Biochemist: The target is an H-type lectin domain-containing protein from a Pseudomonadota bacterium.

Target sequence: MTRVRASATTTALAASLVVKADRGTLYGLTGYNNRSSSQFIQIHDASSLPADAAVPTIVFQVPATSPFSLDYNEGREFQVGIVVSNSSTAATKTIGSADCWFDVQYI

Starting nanobody: QVQLVESGGGLVQVGGSLRLSCVVSGSISSLLTMGWYRQAPGKRREMVADIIFGGRAYYAGSVKGRFTISRDNAKKTSYLQMNNVKPEDTGVYYCRLISARDYWGQGTQVTVSS

Predicted structure:
Amino acid sequence: MTRVRASATTTALAASLVVKADRGTLYGLTGYNNRSSSQFIQIHDASSLPADAAVPTIVFQVPATSPFSLDYNEGREFQVGIVVSNSSTAATKTIGSADCWFDVQYI
Amino acid sequence: QVQLVESGGGLVQVGGSLRLSCVVSGSISSLLTMGWYRQAPGKRREMVADIIFGGRAYYAGSVKGRFTISRDNAKKTSYLQMNNVKPEDTGVYYCRLISARDYWGQGTQVTVSS
């Protein structure tokens, strides 16, 4: 990879961010769960925010009022696109309130 | 205090098979996304495979069709089944628990010999 990485970031509290609407490579995700309870952060291989019940590609839990950071130094490929979201459930997407910050490095 | 312990590494002949295990212990509430990475001497650590709680897996192109990642949620264990191994599969294999902060195992050496 010899090109400059791109950034996508939220400009307000959000429930999701369409990082890239086409296949791409994830290098980093940082953010903050501003909710007063824990919730799940999901990454979807999709070109737009998928409907609830979608099975995510990556999922992890974030405690209340806590930051999170995920690093893929060598890149993690996504075949359709890159979308991040919060969720109240782990196994499938159940979109939450606009209560997260997302900052994503990708190509 | 979360610990990830790999096992199953060792010497294997080209074309052979080896199964790696990673057991997670300590106070963590859920094991949602687990992964396997590897590092050969003088090279960067690279992703091999990852798997979410429900079983969906992704593989690096270099191992697709030869390696299988799986998990036993009751045992808090991830497995990497390595089949038809090649010399380029030699390296230290690390398991990873993806969470709000990353957790890594100590690594287990796999050496592919002819």
């Amino acid at each position: 990879m010899t090109r400059v990485r791109a950034s996508a970031t939220t400009t307000a509290l959000a429930a999701s961010l369409v990082v890239k609407a086409d296949r791409g490579t994830l290098y980093g995700l940082t953010g903050y769960n501003n909710r007063s309870s824990s919730q799940f952060i999901q990454i979807h291989d999709a070109s737009s925010l998928p409907a609830d019940a979608a099975v995510p590609t990556i999922v992890f839990q974030v405690p209340a009022t806590s930051p999170f950071s995920l690093d893929y130094n060598e890149g993690r490929e996504f075949q359709v696109g890159i979308v991040v979201s919060n969720s109240s459930t782990a196994a499938t997407k159940t979109i939450g309130s606009a209560d997260c910050w997302f900052d994503v490095q990708y190509i | 205090q979360v610990q990830l312990v790999e096992s199953g590494g060792g010497l294997v002949q080209v074309g052979g098979s080896l199964r790696l295990s990673c057991v997670v212990s300590g106070s963590i509430s859920s094991l949602l996304t687990m992964g396997w990475y590897r590092q050969a001497p003088g090279k960067r650590r690279e992703m091999v495979a990852d798997i979410i709680f429900g079983g969906r897996a992704y593989y690096a192109g270099s191992v697709k069709g030869r390696f299988t990642i799986s998990r036993d949620n009751a045992k808090k264990t991830s497995y990497l089944q390595m089949n038809n191994v090649k010399p380029e599969d030699t390296g230290v294999y690390y398991c990873r628990l993806i969470s709000a902060r990353d957790y890594w195992g100590q690594g287990t050496q796999v050496t592919v010999s002819s």

Structural biologist: All structures and binding outcomes here are computed rather than measured.

Biochemist: What is the expected outcome of p.Leu31Ile, numbering sequentially along each chain?

Structural biologist: Likely improved binding. Neither side chain at this CDR1 position makes lasting contact with the target, so the contacts don't explain the gain. This variant becomes the template, the best design so far, on which we build.

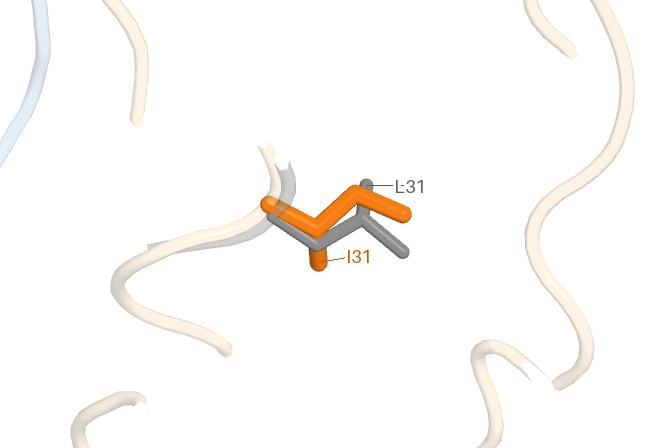
The p.Leu31Ile site, with the old side chain gray and the new orange; target residues, blue in close-ups, are too distant to appear. Each close-up shows one of several predicted models, with close polar atoms joined by dashes; the text counts only contacts that most of the models share.

Biochemist: How does p.Leu32Ile affect binding strength?

Structural biologist: Predicted strength drops sharply. Leu32 in CDR1 nestles against the target's Phe40, Val59, Phe60 and Ala90, whereas isoleucine only grazes Val59 and Phe60. Branching nearer the backbone may fit this hydrophobic patch poorly, even though binder Ile31 picks up Phe40 and Ala90.

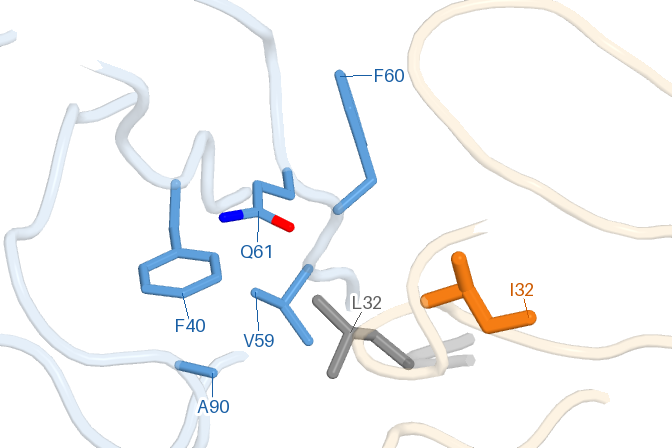
The p.Leu32Ile site with target Phe40, Val59, Phe60 and Ala90.

Biochemist: Would p.Thr33Trp disrupt binding?

Structural biologist: Yes, severely, in the prediction. Thr33 in CDR1 hydrogen-bonds to the backbone of target Val59, and the variant cannot be placed reliably. Losing the hydroxyl or adding so much bulk could be responsible.

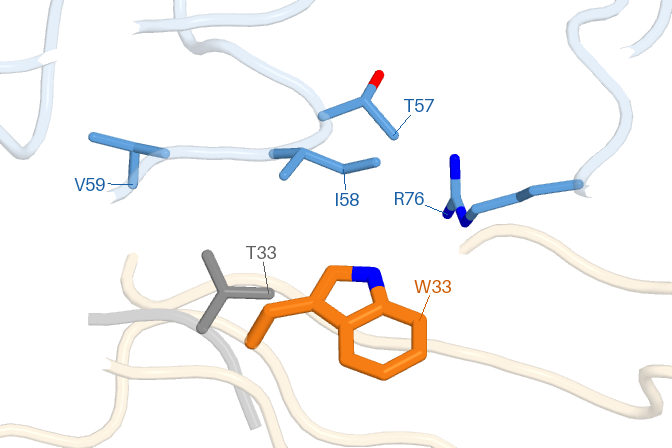
The p.Thr33Trp site with target Thr57, Ile58, Val59 and Arg76.

Biochemist: What happens if we go with p.Ile98Tyr?

Structural biologist: Modelled binding gets much weaker. Ile98 in CDR3 rests against target Phe60 and Leu70, while tyrosine meets Tyr72 instead. That nonpolar spot seems to suit a compact aliphatic side chain.

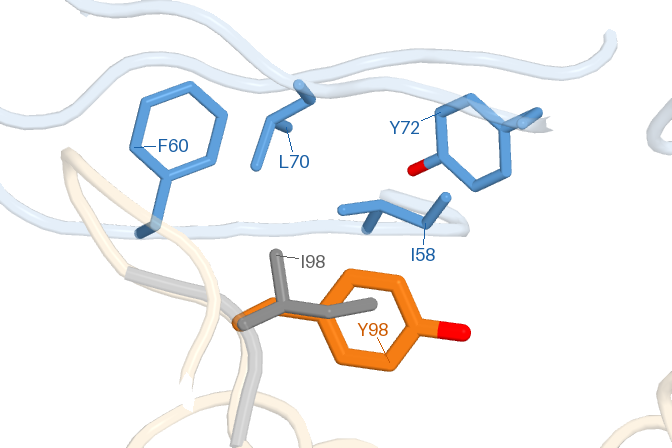
The p.Ile98Tyr site with target Phe60, Leu70 and Tyr72.

Biochemist: I'm thinking about p.Asp50Ala. Worth it?

Structural biologist: Probably not; binding is predicted to fall steeply. Asp50 in CDR2 forms a salt bridge with target Arg76. With alanine, the binder sits differently and this position meets target Pro67, suggesting that the charge pair helps set the orientation.

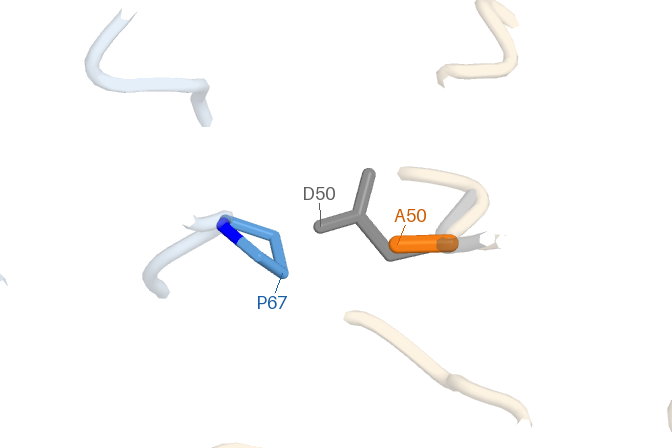
The p.Asp50Ala site with target Pro67, the old binder overlaid on the variant's pose.

Biochemist: Is p.Ala100Leu better, worse or the same as the template?

Structural biologist: Far worse, by prediction. Ala100 in CDR3 lies against target Val62. Leucine contacts target Pro63 and Phe68 instead, and CDR1 loses some contacts. There is probably little room beside Val62.

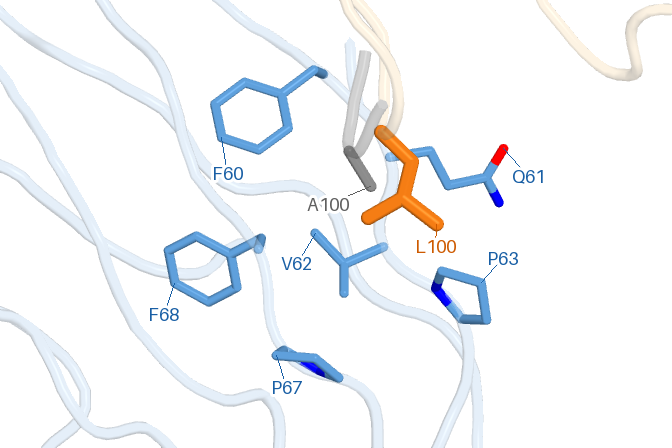
The p.Ala100Leu site with target Val62, Pro63 and Phe68.

Biochemist: What should we expect from p.Ser29Tyr?

Structural biologist: Binding is likely comparable, so the template stays. Ser29 in CDR1 hydrogen-bonds to target Gln61. Tyrosine bonds to target Ser38 instead and lies along Ser38, Gln61 and Pro63, apparently an even trade.

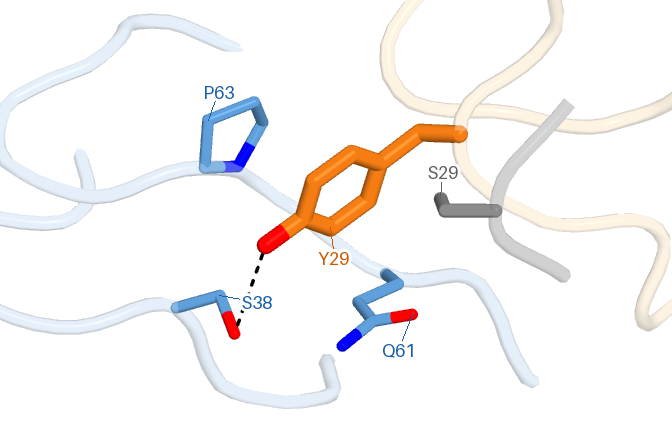
The p.Ser29Tyr site with target Ser38, Gln61 and Pro63.

Biochemist: What is the impact of p.Ile28Pro + p.Arg101Ser?

Structural biologist: Computed binding strength is essentially unaffected, and neither is kept. Positions 28 in CDR1 and 101 in CDR3 have no persistent target contact before or after. Binder Ser29 and Ser30 lose their hydrogen bonds to target Gln61, without evident net cost.

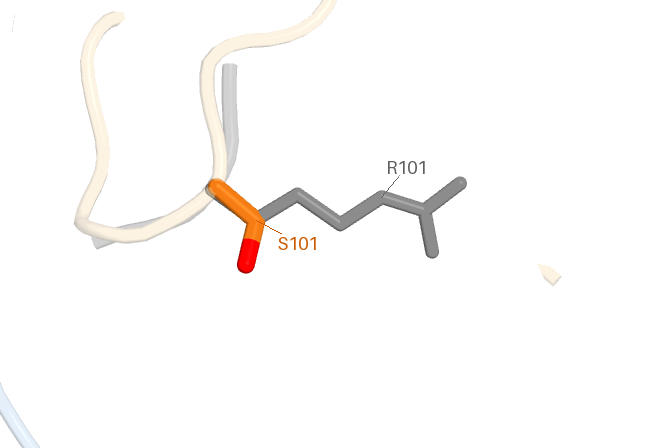
The p.Arg101Ser site, with no target residue near enough to draw.

Biochemist: Would p.Ile98Trp disrupt binding?

Structural biologist: Yes, a large loss is predicted. Tryptophan keeps target Leu70 and adds Ile58 and Tyr72, but gives up Phe60, as tyrosine does. Fit against Phe60 may matter more than added surface.

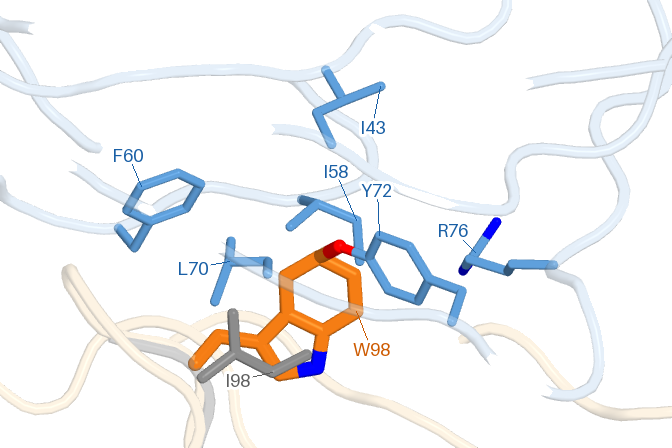
The p.Ile98Trp site with target Ile58, Phe60, Leu70 and Tyr72.

Biochemist: What happens with p.Leu32Tyr?

Structural biologist: Predicted binding is roughly unchanged, so leucine stays. Tyrosine retains target Phe40, Val59 and Ala90, exchanging Phe60 for Gln61. Like leucine, it is unbranched at the beta carbon, which may let it cover the patch where isoleucine cannot.

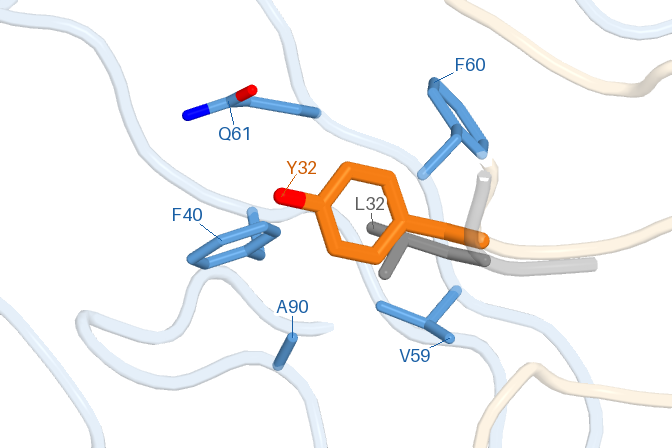
The p.Leu32Tyr site with target Phe40, Val59, Phe60, Gln61 and Ala90.

Biochemist: Is p.Ser29Leu worth it?

Structural biologist: Probably, yes; a gain in binding is predicted. Leucine trades the hydrogen bond to target Gln61 for packing against Gln61 and Pro63, and binder Arg45 gains a salt bridge to target Glu74. Tyrosine makes similar contacts without benefit, so a smaller, wholly nonpolar side chain may sit better beside the proline. The template now carries Leu29 and Ile31.

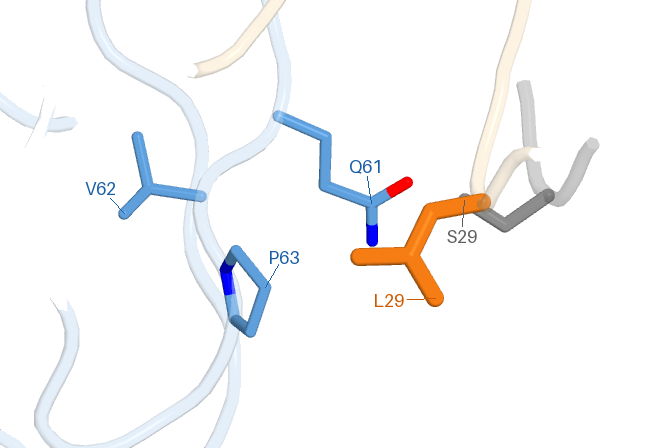
The p.Ser29Leu site with target Gln61, Val62 and Pro63.

Biochemist: Is p.Leu32Trp + p.Thr33Trp better, worse or the same?

Structural biologist: Predicted to be far worse, with no trustworthy arrangement of the complex. This replaces both the leucine on the target's Phe40 patch and the threonine bonded to its Val59 backbone. Since p.Thr33Trp alone is so damaging in the earlier template, we can't judge Trp32 separately.

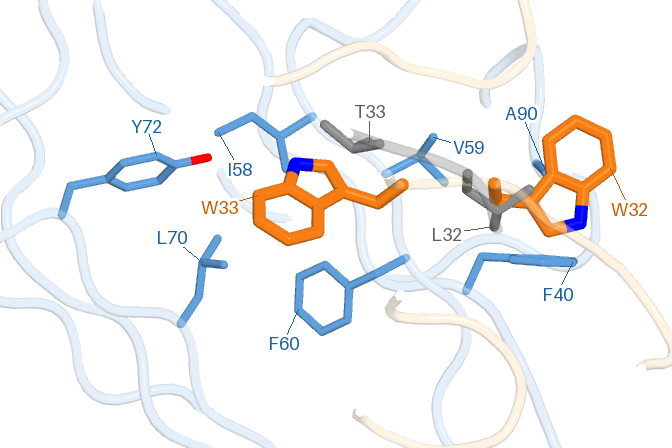
The p.Leu32Trp + p.Thr33Trp sites with target Phe40, Ile58, Val59 and Phe60.

Biochemist: What is the expected outcome of p.Leu29Asp?

Structural biologist: Likely impaired binding. Aspartate only brushes target Gln61 and loses Pro63, plausibly because a short, charged group is a poor partner for a proline ring. Binder Arg45 and Asp102 also lose their links to target Glu74 and Asp71, respectively.

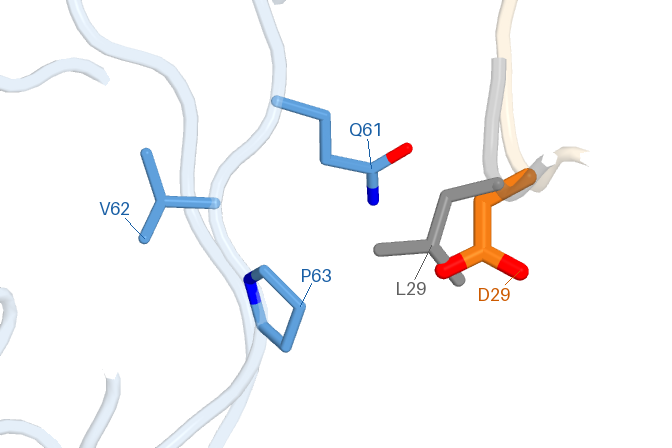
The p.Leu29Asp site with target Gln61, Val62 and Pro63.

Biochemist: How does p.Ser30Arg + p.Asp102Ser affect binding strength?

Structural biologist: Predicted strength increases, and both join the template. Ser30 in CDR1 touches and hydrogen-bonds to target Gln61. Arginine keeps that contact, bonds through its backbone and also reaches target Phe40, whose ring could suit its long, cationic side chain.

In CDR3, Asp102 leans on target Leu70 and bonds to the Asp71 backbone, while serine only skims Ser69 and Leu70. The salt bridge to target Glu74 passes from framework Arg45 to Arg44. Neither substitution can be credited alone.

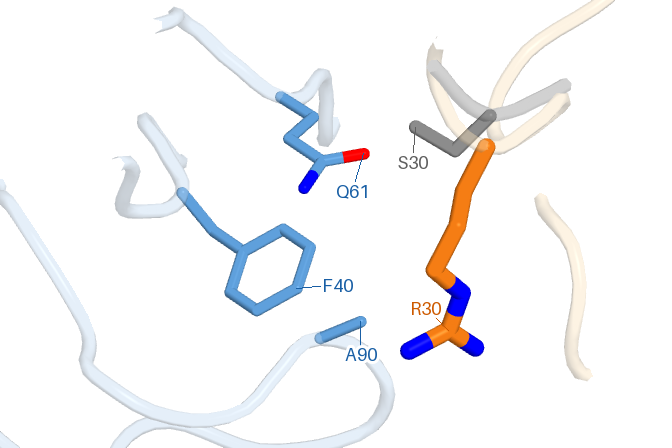
The p.Ser30Arg site with target Phe40, Gln61 and Ala90.

Biochemist: Would p.Arg101Leu disrupt binding?

Structural biologist: Yes, it is expected to weaken. Both side chains scarcely reach target Ser69, and binder Phe53 even gains contact with target Val59, Ala90 and Ala91, so the contacts leave this loss unexplained.

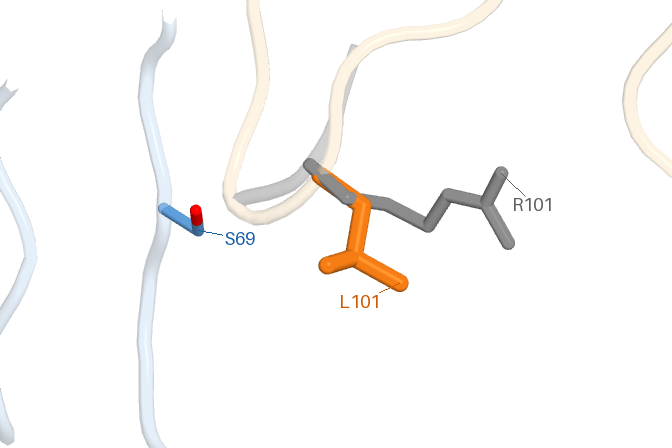
The p.Arg101Leu site with target Ser69.

Biochemist: And if we go with p.Arg101Ile?

Structural biologist: Modelled binding is about the same, and arginine stays. Isoleucine makes the same glancing contact with target Ser69. A positive charge therefore seems unnecessary here, and its removal is unlikely to explain the leucine result.

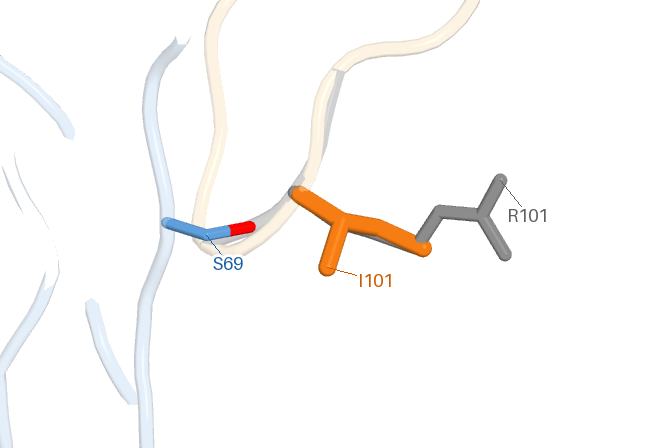
The p.Arg101Ile site with target Ser69.

Biochemist: Would p.Leu29Phe + p.Arg30Ser be worthwhile?

Structural biologist: Probably not; binding is predicted to fall. Phenylalanine keeps target Gln61 and Pro63 and adds Ser38, while serine holds Gln61 but loses Phe40. Binder Ile98 also parts from target Phe60. This fits a useful role for Arg30, though either substitution could be responsible.

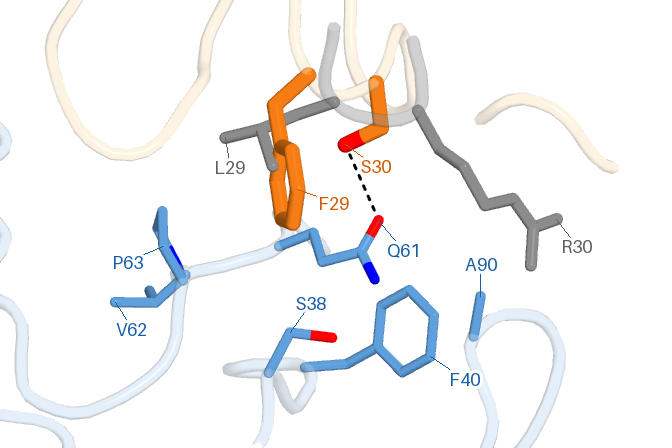
The p.Leu29Phe + p.Arg30Ser sites with target Ser38, Phe40, Gln61 and Pro63.

Biochemist: Is p.Leu32Arg better, worse or the same as the template?

Structural biologist: Far worse in the prediction, which finds no dependable binding mode. Arginine would presumably bury a charge against target Phe40, Val59, Phe60 and Ala90, the nonpolar patch that leucine covers.

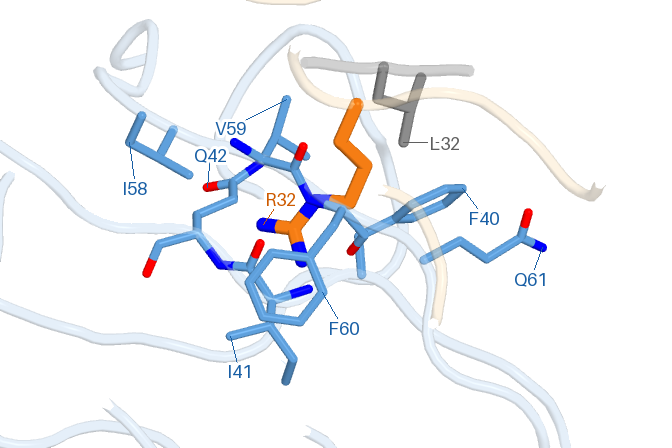
The p.Leu32Arg variant overlaid on the template's pose, with target Phe40, Val59 and Phe60.

Biochemist: Which design is best overall?

Structural biologist: The one carrying p.Ser29Leu + p.Ser30Arg + p.Leu31Ile + p.Asp102Ser. It is predicted to bind far better than the starting nanobody, with a confidently modelled interface.

Its sequence: QVQLVESGGGLVQVGGSLRLSCVVSGSILRILTMGWYRQAPGKRREMVADIIFGGRAYYAGSVKGRFTISRDNAKKTSYLQMNNVKPEDTGVYYCRLISARSYWGQGTQVTVSS

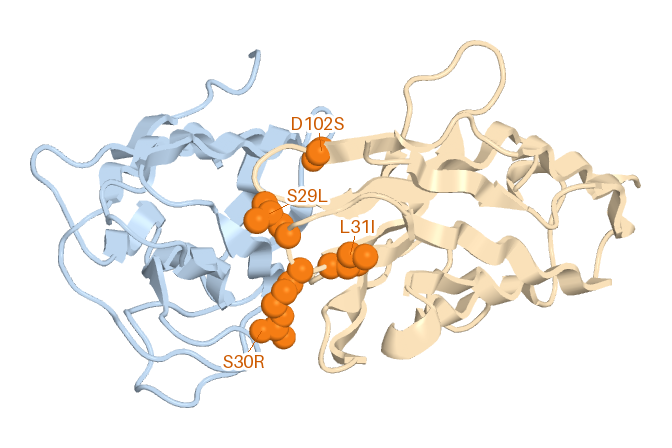
The final complex, with the target pale blue, the binder pale orange and the substituted side chains as orange spheres.

Biochemist: So what does this target want from a binder?

Structural biologist: The predictions favor closely fitted nonpolar side chains along its strands: binder Leu32 on target Phe40, Val59, Phe60 and Ala90, Ile98 on Phe60 and Leu70, and a small Ala100 against Val62. Tyrosine is tolerated at 32.

They also favor keeping the polar anchors, with binder Thr33 bonded to the target's Val59 backbone and Asp50 paired with its Arg76. Binder Arg44, Ile52, Arg56, Tyr58 and Arg96 make contact too, though no variant tests them. Around target Gln61, the preference is for binder Leu29 and for Arg30, whose gain is seen only together with Ser102. Ile31 helps without an evident contact.

The substitutions to avoid, by these predictions, are isoleucine or arginine at binder position 32, tryptophan at 33, alanine at 50, large aromatics at 98 and leucine at 100. Aspartate at 29 and leucine at 101 carry smaller costs.